Target, an F-box domain-containing protein from Rhizophagus: MHTVNLLEQLPPELLPFILKYLPECDLENSRNINDVWKREANLEWTKRKEFLFGRIVQGNYTVKEFYSKLKECNLSNDYPEWLLKNLFFRGLSPEDILKVRLDGLQALALDDIVERLSPEQ

Starting antibody Fv: VH: EVQLVESGGGLVQPGGSLRLSCAASGLTIEDYDMSWVRQAPGKGLEWVSVFWSDGRTNNADSVKGRFTISRDNSKNTLYLQMNSLRAEDTAVYYCARAAELLRMDVWGQGTTVTVSS VL: DIQMTQSPSSLSASVGDRVTITCRASQSIDKILNWYQQKPGKAPKLLIYAADSLHSGVPSRFSGSGSGTDFTLTISSLQPEDFAIYYCQEFDFLDRRYTFGPGTKVDIK

Modelled complex:
């Protein structure tokens, strides 16, 4: 007789409501329960990534603080540098956007752009 | 399910004004970038305006100073105020949700604006 | 700002043919390029995003490739329902602008 896991018996239509509130660690672990949980957890992960990228802006952060925050929020670490660079541009302050345009920094690697926008210490 | 429904199109004389609406259901528009895209008869797609989820906006040069995009979060509705209309503004106007990478994965059915004397 | 071109402007092909459509940006846009299909009287539908990622529910006969300035949409075996106009689209995160290509019309021979 196999031990029946109660989580595996939940109707699939309930999973989005459960997963929506899980911390990231628990959401990641839920992918190991079965294929249904894995599929639904991956959908929730995608929704969180899309929500998060609409909200990460420089605001009052320095360029380096903003870049560190953006890297923290690269949840999967699977975003390539070209995508992370463009999301950085999305959230960048008007002052720093202007500097990127005037100095022609768009073609540089993201780390180099961050250094060029940062004041000397 | 996710749905966008445009309204407010019609026939208007040059120099006139219209306000288009895009009512959303199955999504909270405050959470997404939202765009207007138009298509003149027999022509291609032309981006018109974007309202970013964080409140920033931009207009295409062809409509700058004449069109204003706005969002009413309590009504879950996107608007396009179109002033000083010209014959070349004649088109079907689509509302679209832009997801990550600004891919427009949800579109309305469009509303037709005709600018003619 | 960024100019987009598409080639060819139109083509005719038979069911089962391999169809290739190209899109060119006037400056590098990395992989920030999307492809849409539009049938007469209908809103566009997303096919490909980020140059080469297939949107959910799109048949696997559609594929995209490219990076920088030159991009390709391929239909590996054209079907009758693929008769449509295909648009590429870029987005500039720095200037907050979208640009659509002029479109490629695909007719069934």
């Amino acid at each position: 007789m196999h031990t029946v896991n109660l989580l595996e018996q939940l109707p699939p239509e309930l999973l989005p409501f459960i997963l929506k509130y899980l911390p990231e660690c628990d959401l990641e672990n839920s992918r190991n329960i079965n294929d249904v949980w894995k599929r639904e957890a991956n959908l929730e992960w995608t929704k969180r990534k899309e929500f998060l990228f609409g909200r990460i802006v420089q605001g009052n952060y320095t360029v380096k603080e903003f870049y560190s925050k953006l890297k923290e929020c690269n949840l999967s670490n699977d975003y390539p540098e070209w995508l992370l660079k463009n999301l950085f541009f999305r959230g960048l302050s008007p002052e720093d956007i202007l500097k990127v345009r005037l100095d022609g920094l768009q073609a540089l690697a993201l780390d180099d752009i961050v250094e060029r926008l940062s004041p000397e210490q | 399910e996710v749905q966008l429904v445009e309204s407010g199109g019609g026939l208007v004389q040059p120099g006139g004004s219209l306000r288009l609406s895009c009512a959303a259901s199955g999504l909270t528009i405050e959470d997404y970038d939202m765009s207007w895209v138009r298509q003149a008869p027999g022509k291609g797609l032309e981006w018109v305006s974007v309202f970013w989820s964080d409140g920033r906006t931009n207009n295409a040069d062809s409509v700058k100073g004449r069109f204003t995009i706005s969002r009413d979060n309590s009504k879950n509705t996107l608007y396009l105020q179109m002033n000083s209309l010209r014959a070349e503004d004649t088109a079907v106007y689509y509302c679209a949700r832009a997801a990550e990478l600004l891919r427009m994965d949800v579109w309305g059915q469009g509303t037709t604006v005709t600018v003619s004397s | 700002d960024i100019q987009m071109t598409q080639s060819p402007s139109s083509l005719s092909a038979s069911v089962g043919d391999r169809v290739t459509i190209t899109c060119r940006a006037s400056q590098s846009i990395d992989k920030i390029l999307n492809w849409y299909q539009q049938k007469p009287g209908k809103a566009p539908k997303l096919l490909i995003y980020a140059a080469d990622s297939l949107h959910s529910g799109v048949p696997s006969r559609f594929s995209g490739s490219g990076s920088g300035t030159d991009f390709t949409l391929t239909i590996s075996s054209l079907q009758p329902e693929d008769f449509a106009i295909y648009y590429c689209q870029e987005f500039d995160f720095l200037d907050r602008r979208y640009t659509f290509g002029p479109g490629t019309k695909v007719d069934i021979k």

The site comprised a largely helical surface and adjoining loops. The heavy chain met target Phe53, Arg55, Leu83 and Arg90. Light-chain CDR-L1 lay against target Trp82 and Asn86, while CDR-L3 ran from Asn86 to Arg101 and Gln106. Numbering is sequential along each chain.

All structures and effects on binding came from computational prediction, not measurement. Each variant was built on and compared with the reference, the best design up to that point.

Light-chain p.Lys31Val was predicted to weaken the interface greatly. Lys31 had rested against target Trp82, and the variant could not be placed reliably. A short, branched valine probably could not reach across the indole ring as lysine did.

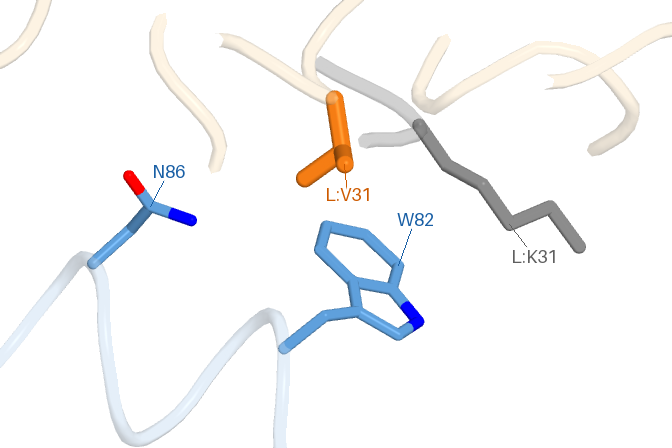
Light-chain p.Lys31Val laid onto the reference pose near target Trp82 and Asn86, with the old side chain gray, the new one orange and target residues blue. Each close-up shows one of several predicted models, with close polar atoms joined by dashes; the description keeps to bonds found in a majority of the models.

With heavy-chain p.Asp54Ser and light-chain p.Phe93Tyr, predicted binding worsened sharply. Asp54 had only grazed target Gly54 and Val57, whereas Phe93 had packed against target Asn86, Leu87 and Arg90. No dependable pose emerged, and neither substitution could be blamed alone.

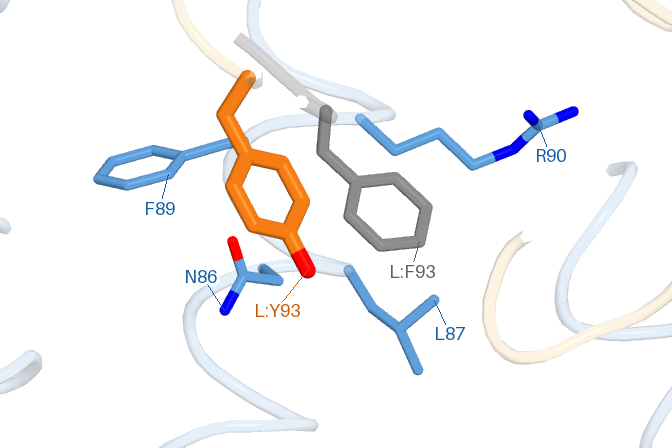
Light-chain p.Phe93Tyr laid onto the reference pose near target Asn86, Leu87 and Arg90.

Carrying light-chain p.Asp30Tyr, the binder was expected to bind worse than the reference. Asp30 had touched target Trp82 and hydrogen-bonded to Asn86. The variant's placement was uncertain, but a bulky ring may have fitted poorly there.

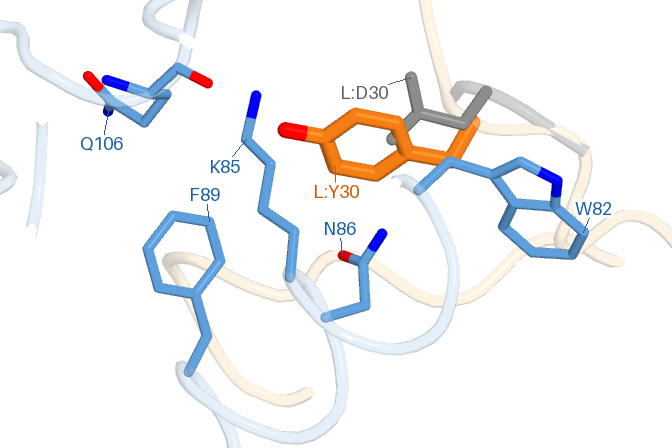
Light-chain p.Asp30Tyr laid onto the reference pose near target Trp82 and Asn86.

Light-chain p.Leu94Asn was computed to be highly detrimental. Leu94 had nestled among target Phe89, Ile97, Val100, Arg101 and Gln106, with a backbone hydrogen bond to Arg101. The variant had no reliable pose, plausibly because a polar amide suited this largely hydrophobic pocket badly.

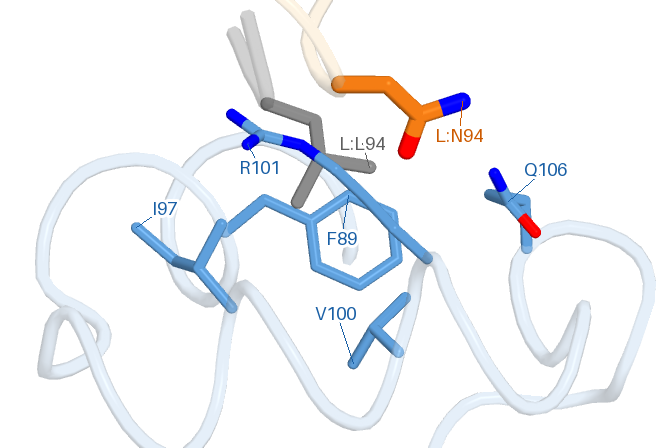
Light-chain p.Leu94Asn laid onto the reference pose near target Phe89, Ile97 and Val100.

Heavy-chain p.Tyr32Asp with heavy-chain p.Asp54Tyr reduced modelled target engagement. Tyr32 had merely brushed target Arg55, and Asp54 target Gly54 and Val57. These faint contacts did not explain the loss, and the new pose was too uncertain to help.

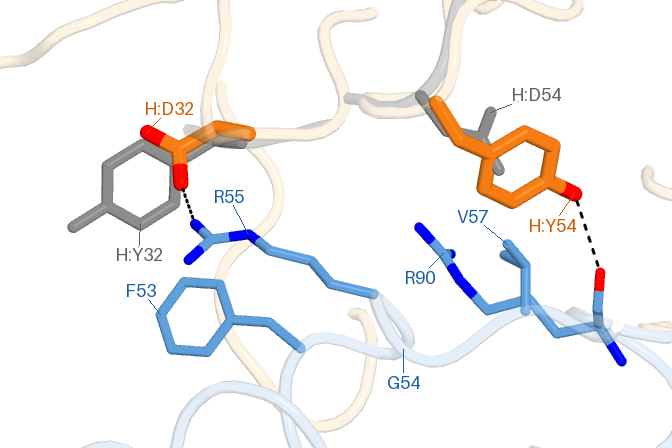
Heavy-chain p.Tyr32Asp and p.Asp54Tyr near target Phe53, Arg55 and Val57.

For light-chain p.Leu94Gln, the model expected binding to fall steeply. The leucine's pocket contacts again gave way to an unresolved pose. A longer amide did no better than asparagine, suggesting that polarity was the problem rather than reach.

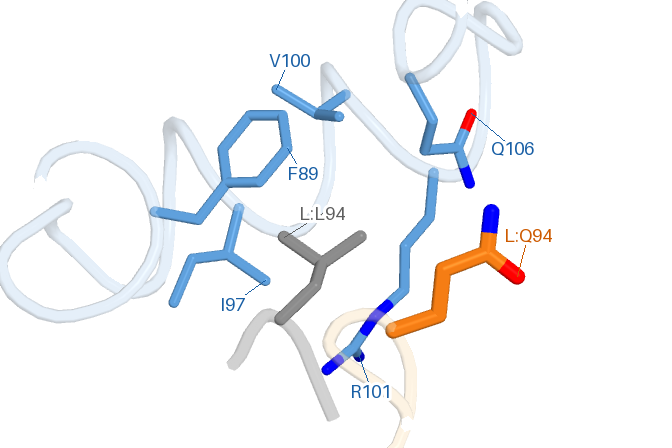
Light-chain p.Leu94Gln laid onto the reference pose near target Phe89, Ile97 and Val100.

Heavy-chain p.Arg56Asn with light-chain p.Ile32Asn left the predicted interface about as strong as before. Arg56 had hydrogen-bonded to the backbone of target Arg90, whereas Asn56 made no lasting contact. Light-chain position 32 traded packing on target Trp82 for a hydrogen bond to Asn86, and light-chain Asp30 lost its own bond to that residue. Gains and losses may have cancelled, and the pair was not kept.

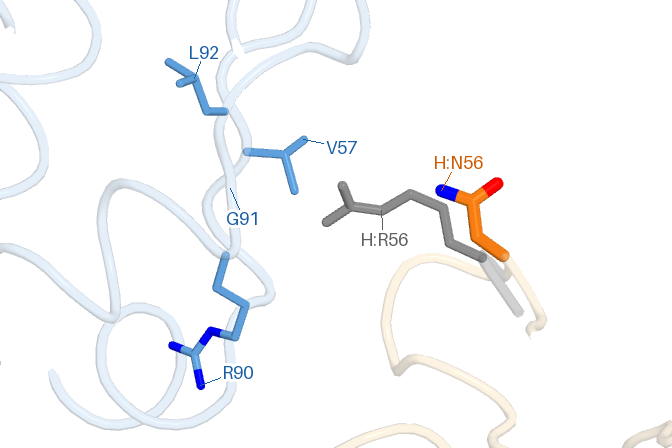
Heavy-chain p.Arg56Asn near target Arg90, Gly91 and Leu92.

With light-chain p.Ile32Ala, predicted binding improved greatly, and this variant became the reference. Alanine still touched target Trp82, as isoleucine had. Light-chain Phe91 now packed on that ring too, and the backbone of light-chain Phe93 gained a hydrogen bond to target Asn86. The smaller side chain probably let CDR-L3 settle closer. Light-chain Asp30 again lost its bond to Asn86, which therefore seemed dispensable.

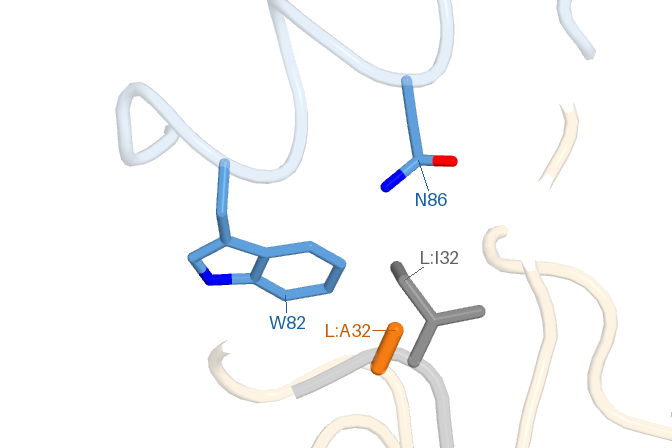
Light-chain p.Ile32Ala near target Trp82 and Asn86.

Carrying heavy-chain p.Tyr32Leu and p.Asp33Leu, the binder was expected to bind far worse. In the new reference, Tyr32 packed on target Phe53 and Asp33 formed a salt bridge with target Arg90; neither leucine held a contact. Heavy-chain Trp52 and Arg56 also let go of Arg90, the latter moving to target Leu92 and Pro94, and heavy-chain Asp31 lost its bond to target Arg55. Removing the counter-charge could have unsettled the whole cluster, though the substitutions were not separated.

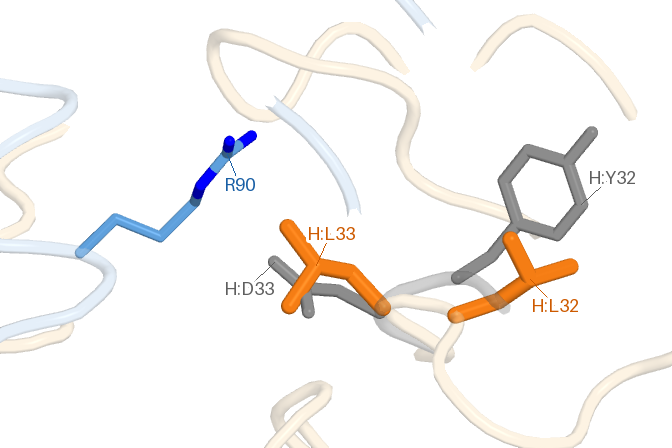
Heavy-chain p.Tyr32Leu and p.Asp33Leu near target Arg90, with the old binder laid onto the new pose.

Heavy-chain p.Ala98Ile with light-chain p.Leu94Trp was computed to be very damaging. Ala98 had scarcely reached target Phe53, while Leu94 had filled its pocket. No trustworthy pose resulted. Tryptophan may have been too large despite being hydrophobic, but the isoleucine could also have contributed.

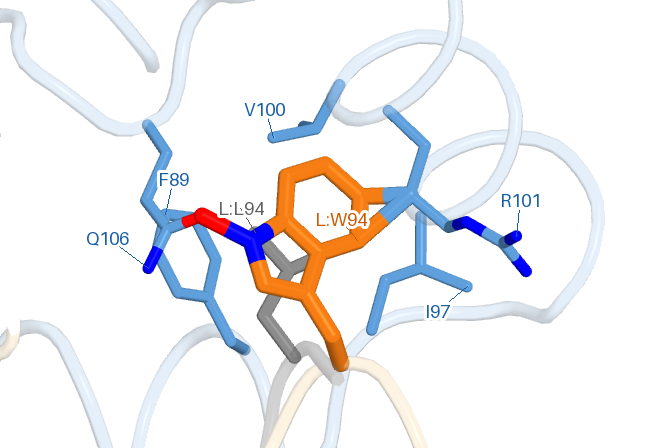
Light-chain p.Leu94Trp near target Phe89, Ile97, Val100 and Arg101.

Light-chain p.Asp92His with light-chain p.Leu94Asp sharply reduced modelled engagement. His92 packed on target Phe89, where Asp92 had only skimmed Asn86. Asp94 kept target Phe89 and hydrogen-bonded to Gln106, but lost Ile97, Val100 and Arg101. Light-chain Arg96 gained a bond to the backbone of target Leu92. The new contacts apparently could not replace the leucine's hydrophobic packing.

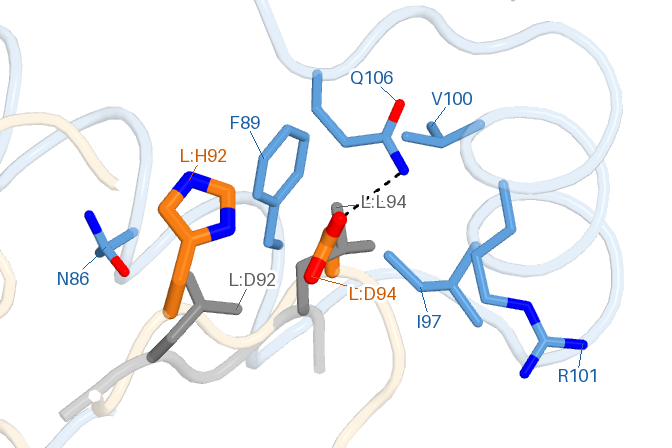
Light-chain p.Asp92His and p.Leu94Asp near target Asn86, Phe89 and Gln106.

For light-chain p.Asp95Trp, the model expected binding to hold roughly level. A salt bridge to target Arg101 became ring packing on the same residue, and light-chain Arg96 came close to that like charge. Heavy-chain Asp31, heavy-chain Glu100 and light-chain Phe93 lost contacts to target Arg55, Phe53 and Asn86, respectively. An aromatic ring seemed able to stand in for the acid, but the substitution was not retained.

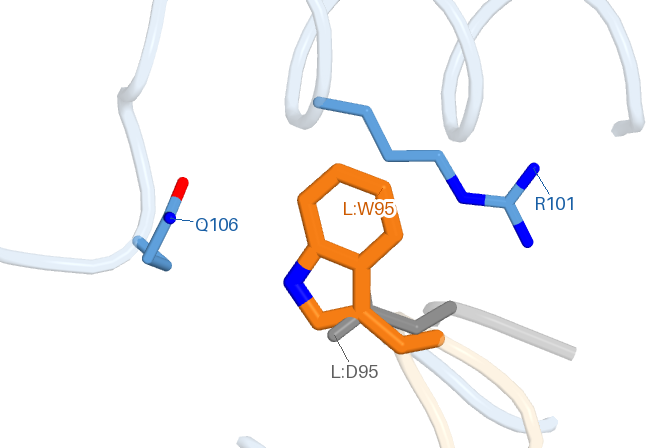
Light-chain p.Asp95Trp near target Arg101 and Gln106.

Light-chain p.Phe93Asp with light-chain p.Asp95Tyr was predicted to strengthen the interface, and the pair joined p.Ile32Ala in the reference. Asp93 kept the backbone bond to target Asn86 and the packing on Asn86 and Arg90, adding a second bond to Asn86 and contact with Phe89. Tyr95 replaced the salt bridge to target Arg101 with packing. Light-chain Arg96 again approached Arg101, and light-chain Leu94 lost touch with target Ile97. The extra hydrogen bond was a plausible source of the gain, but neither substitution was tested alone.

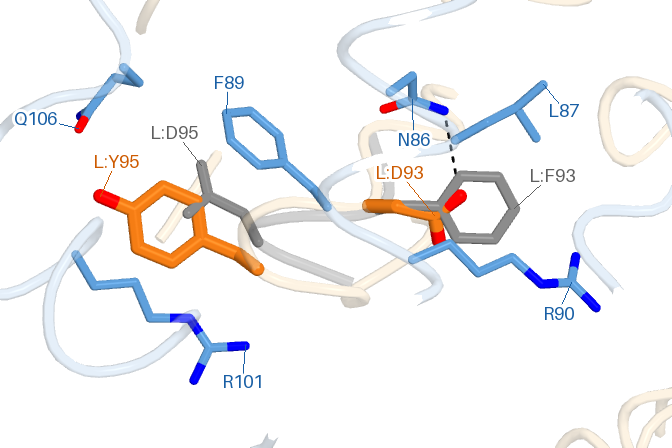
Light-chain p.Phe93Asp and p.Asp95Tyr near target Asn86, Phe89, Arg90 and Arg101.

With heavy-chain p.Trp52Thr and light-chain p.Asp93Tyr, predicted binding worsened. Thr52 hardly reached target Arg90, on which tryptophan had packed. Tyr93 preserved the packing and backbone bond but lacked aspartate's second bond to target Asn86. The pose shifted: heavy-chain Tyr32 left target Phe53, heavy-chain Ser53 switched from target Arg55 to Arg90, and heavy-chain Asp31 formed a salt bridge with Arg55. Either substitution could have driven the decline.

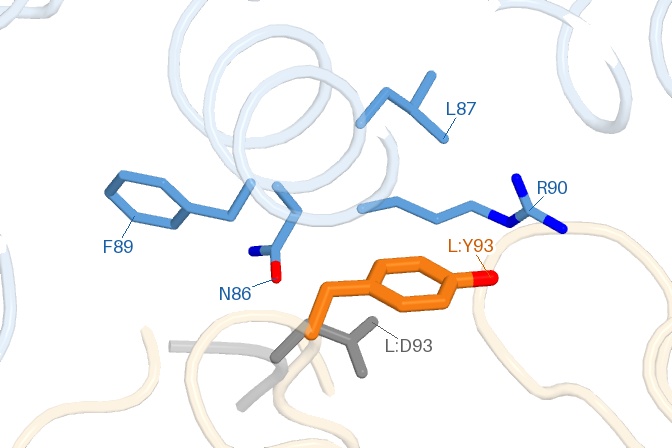
Light-chain p.Asp93Tyr near target Asn86, Phe89 and Arg90.

Carrying heavy-chain p.Asp54Trp and p.Ala99Phe, the binder was expected to bind less well. Trp54 added target Val57 to aspartate's contact with Arg55, and Phe99 packed on target Phe53, which alanine had only grazed. However, target Arg90 lost its salt bridge to heavy-chain Asp33 and paired with light-chain Asp93 instead. The added bulk may have disturbed more than it contributed.

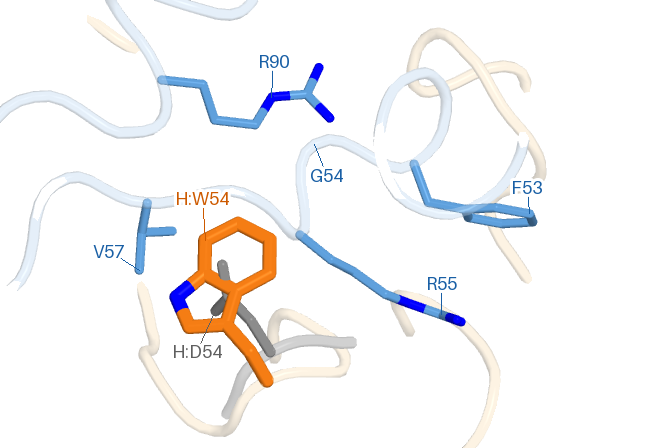
Heavy-chain p.Asp54Trp near target Arg55 and Val57.

Heavy-chain p.Ala99Met with light-chain p.Asp93Trp was computed to be severely detrimental. Met99 packed on target Glu50, whereas alanine had lain near Phe53. Trp93 still touched target Asn86 and Arg90 but lost Phe89 and both bonds to Asn86. Heavy-chain Trp52 also came off Arg90. New contacts, including a salt bridge from heavy-chain Asp31 to target Arg55, apparently did not compensate, and the two substitutions' shares remained unknown.

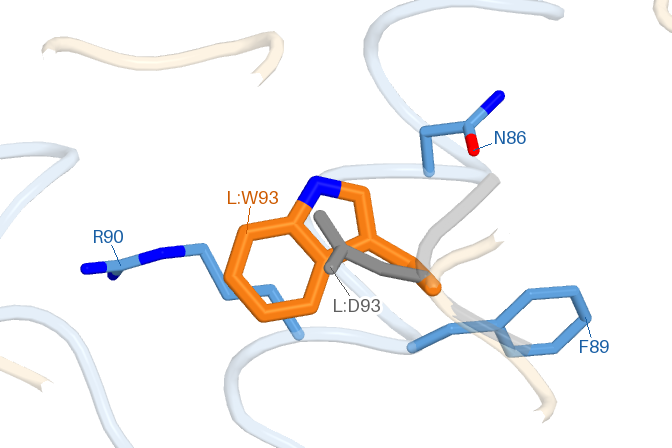
Light-chain p.Asp93Trp near target Asn86, Phe89 and Arg90.

The best design overall carried light-chain p.Ile32Ala, p.Phe93Asp and p.Asp95Tyr, with an unchanged heavy chain. Its interface was confidently modelled, and it was predicted to bind far better than the start.

Final design: VH: EVQLVESGGGLVQPGGSLRLSCAASGLTIEDYDMSWVRQAPGKGLEWVSVFWSDGRTNNADSVKGRFTISRDNSKNTLYLQMNSLRAEDTAVYYCARAAELLRMDVWGQGTTVTVSS VL: DIQMTQSPSSLSASVGDRVTITCRASQSIDKALNWYQQKPGKAPKLLIYAADSLHSGVPSRFSGSGSGTDFTLTISSLQPEDFAIYYCQEFDDLYRRYTFGPGTKVDIK

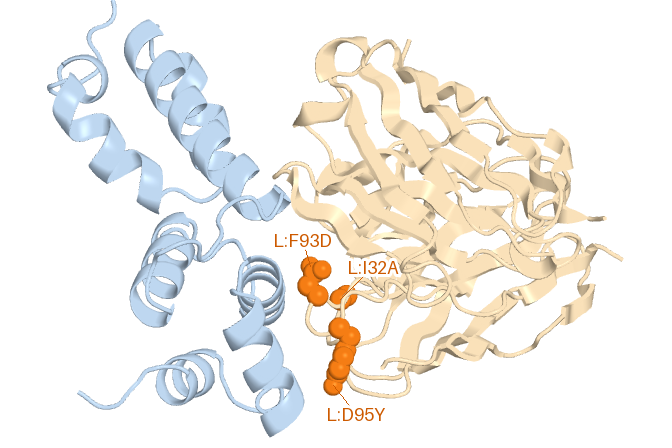
The final complex, with the target pale blue, the binder pale orange and the side chains that differ from the start as orange spheres.

The predictions favored close light-chain packing around target Trp82, with a small residue at position 32, lysine rather than valine at 31 and aspartate rather than tyrosine at 30. They favored leucine at light-chain 94, against target Phe89 and Val100; every polar, charged or larger replacement came with a large predicted loss. At light-chain 93, they leaned toward aspartate bonding to target Asn86 over an aromatic ring, although that evidence came only from paired substitutions. Light-chain 95 accepted either an acid or a ring against target Arg101.

On the heavy chain, where all the evidence also came from pairs, the predictions favored keeping the acid of Asp33 and the ring of Trp52 against target Arg90, and Tyr32 against target Phe53. They argued against added bulk at heavy-chain 54, 98 and 99, and against giving up these anchoring interactions for new contacts elsewhere.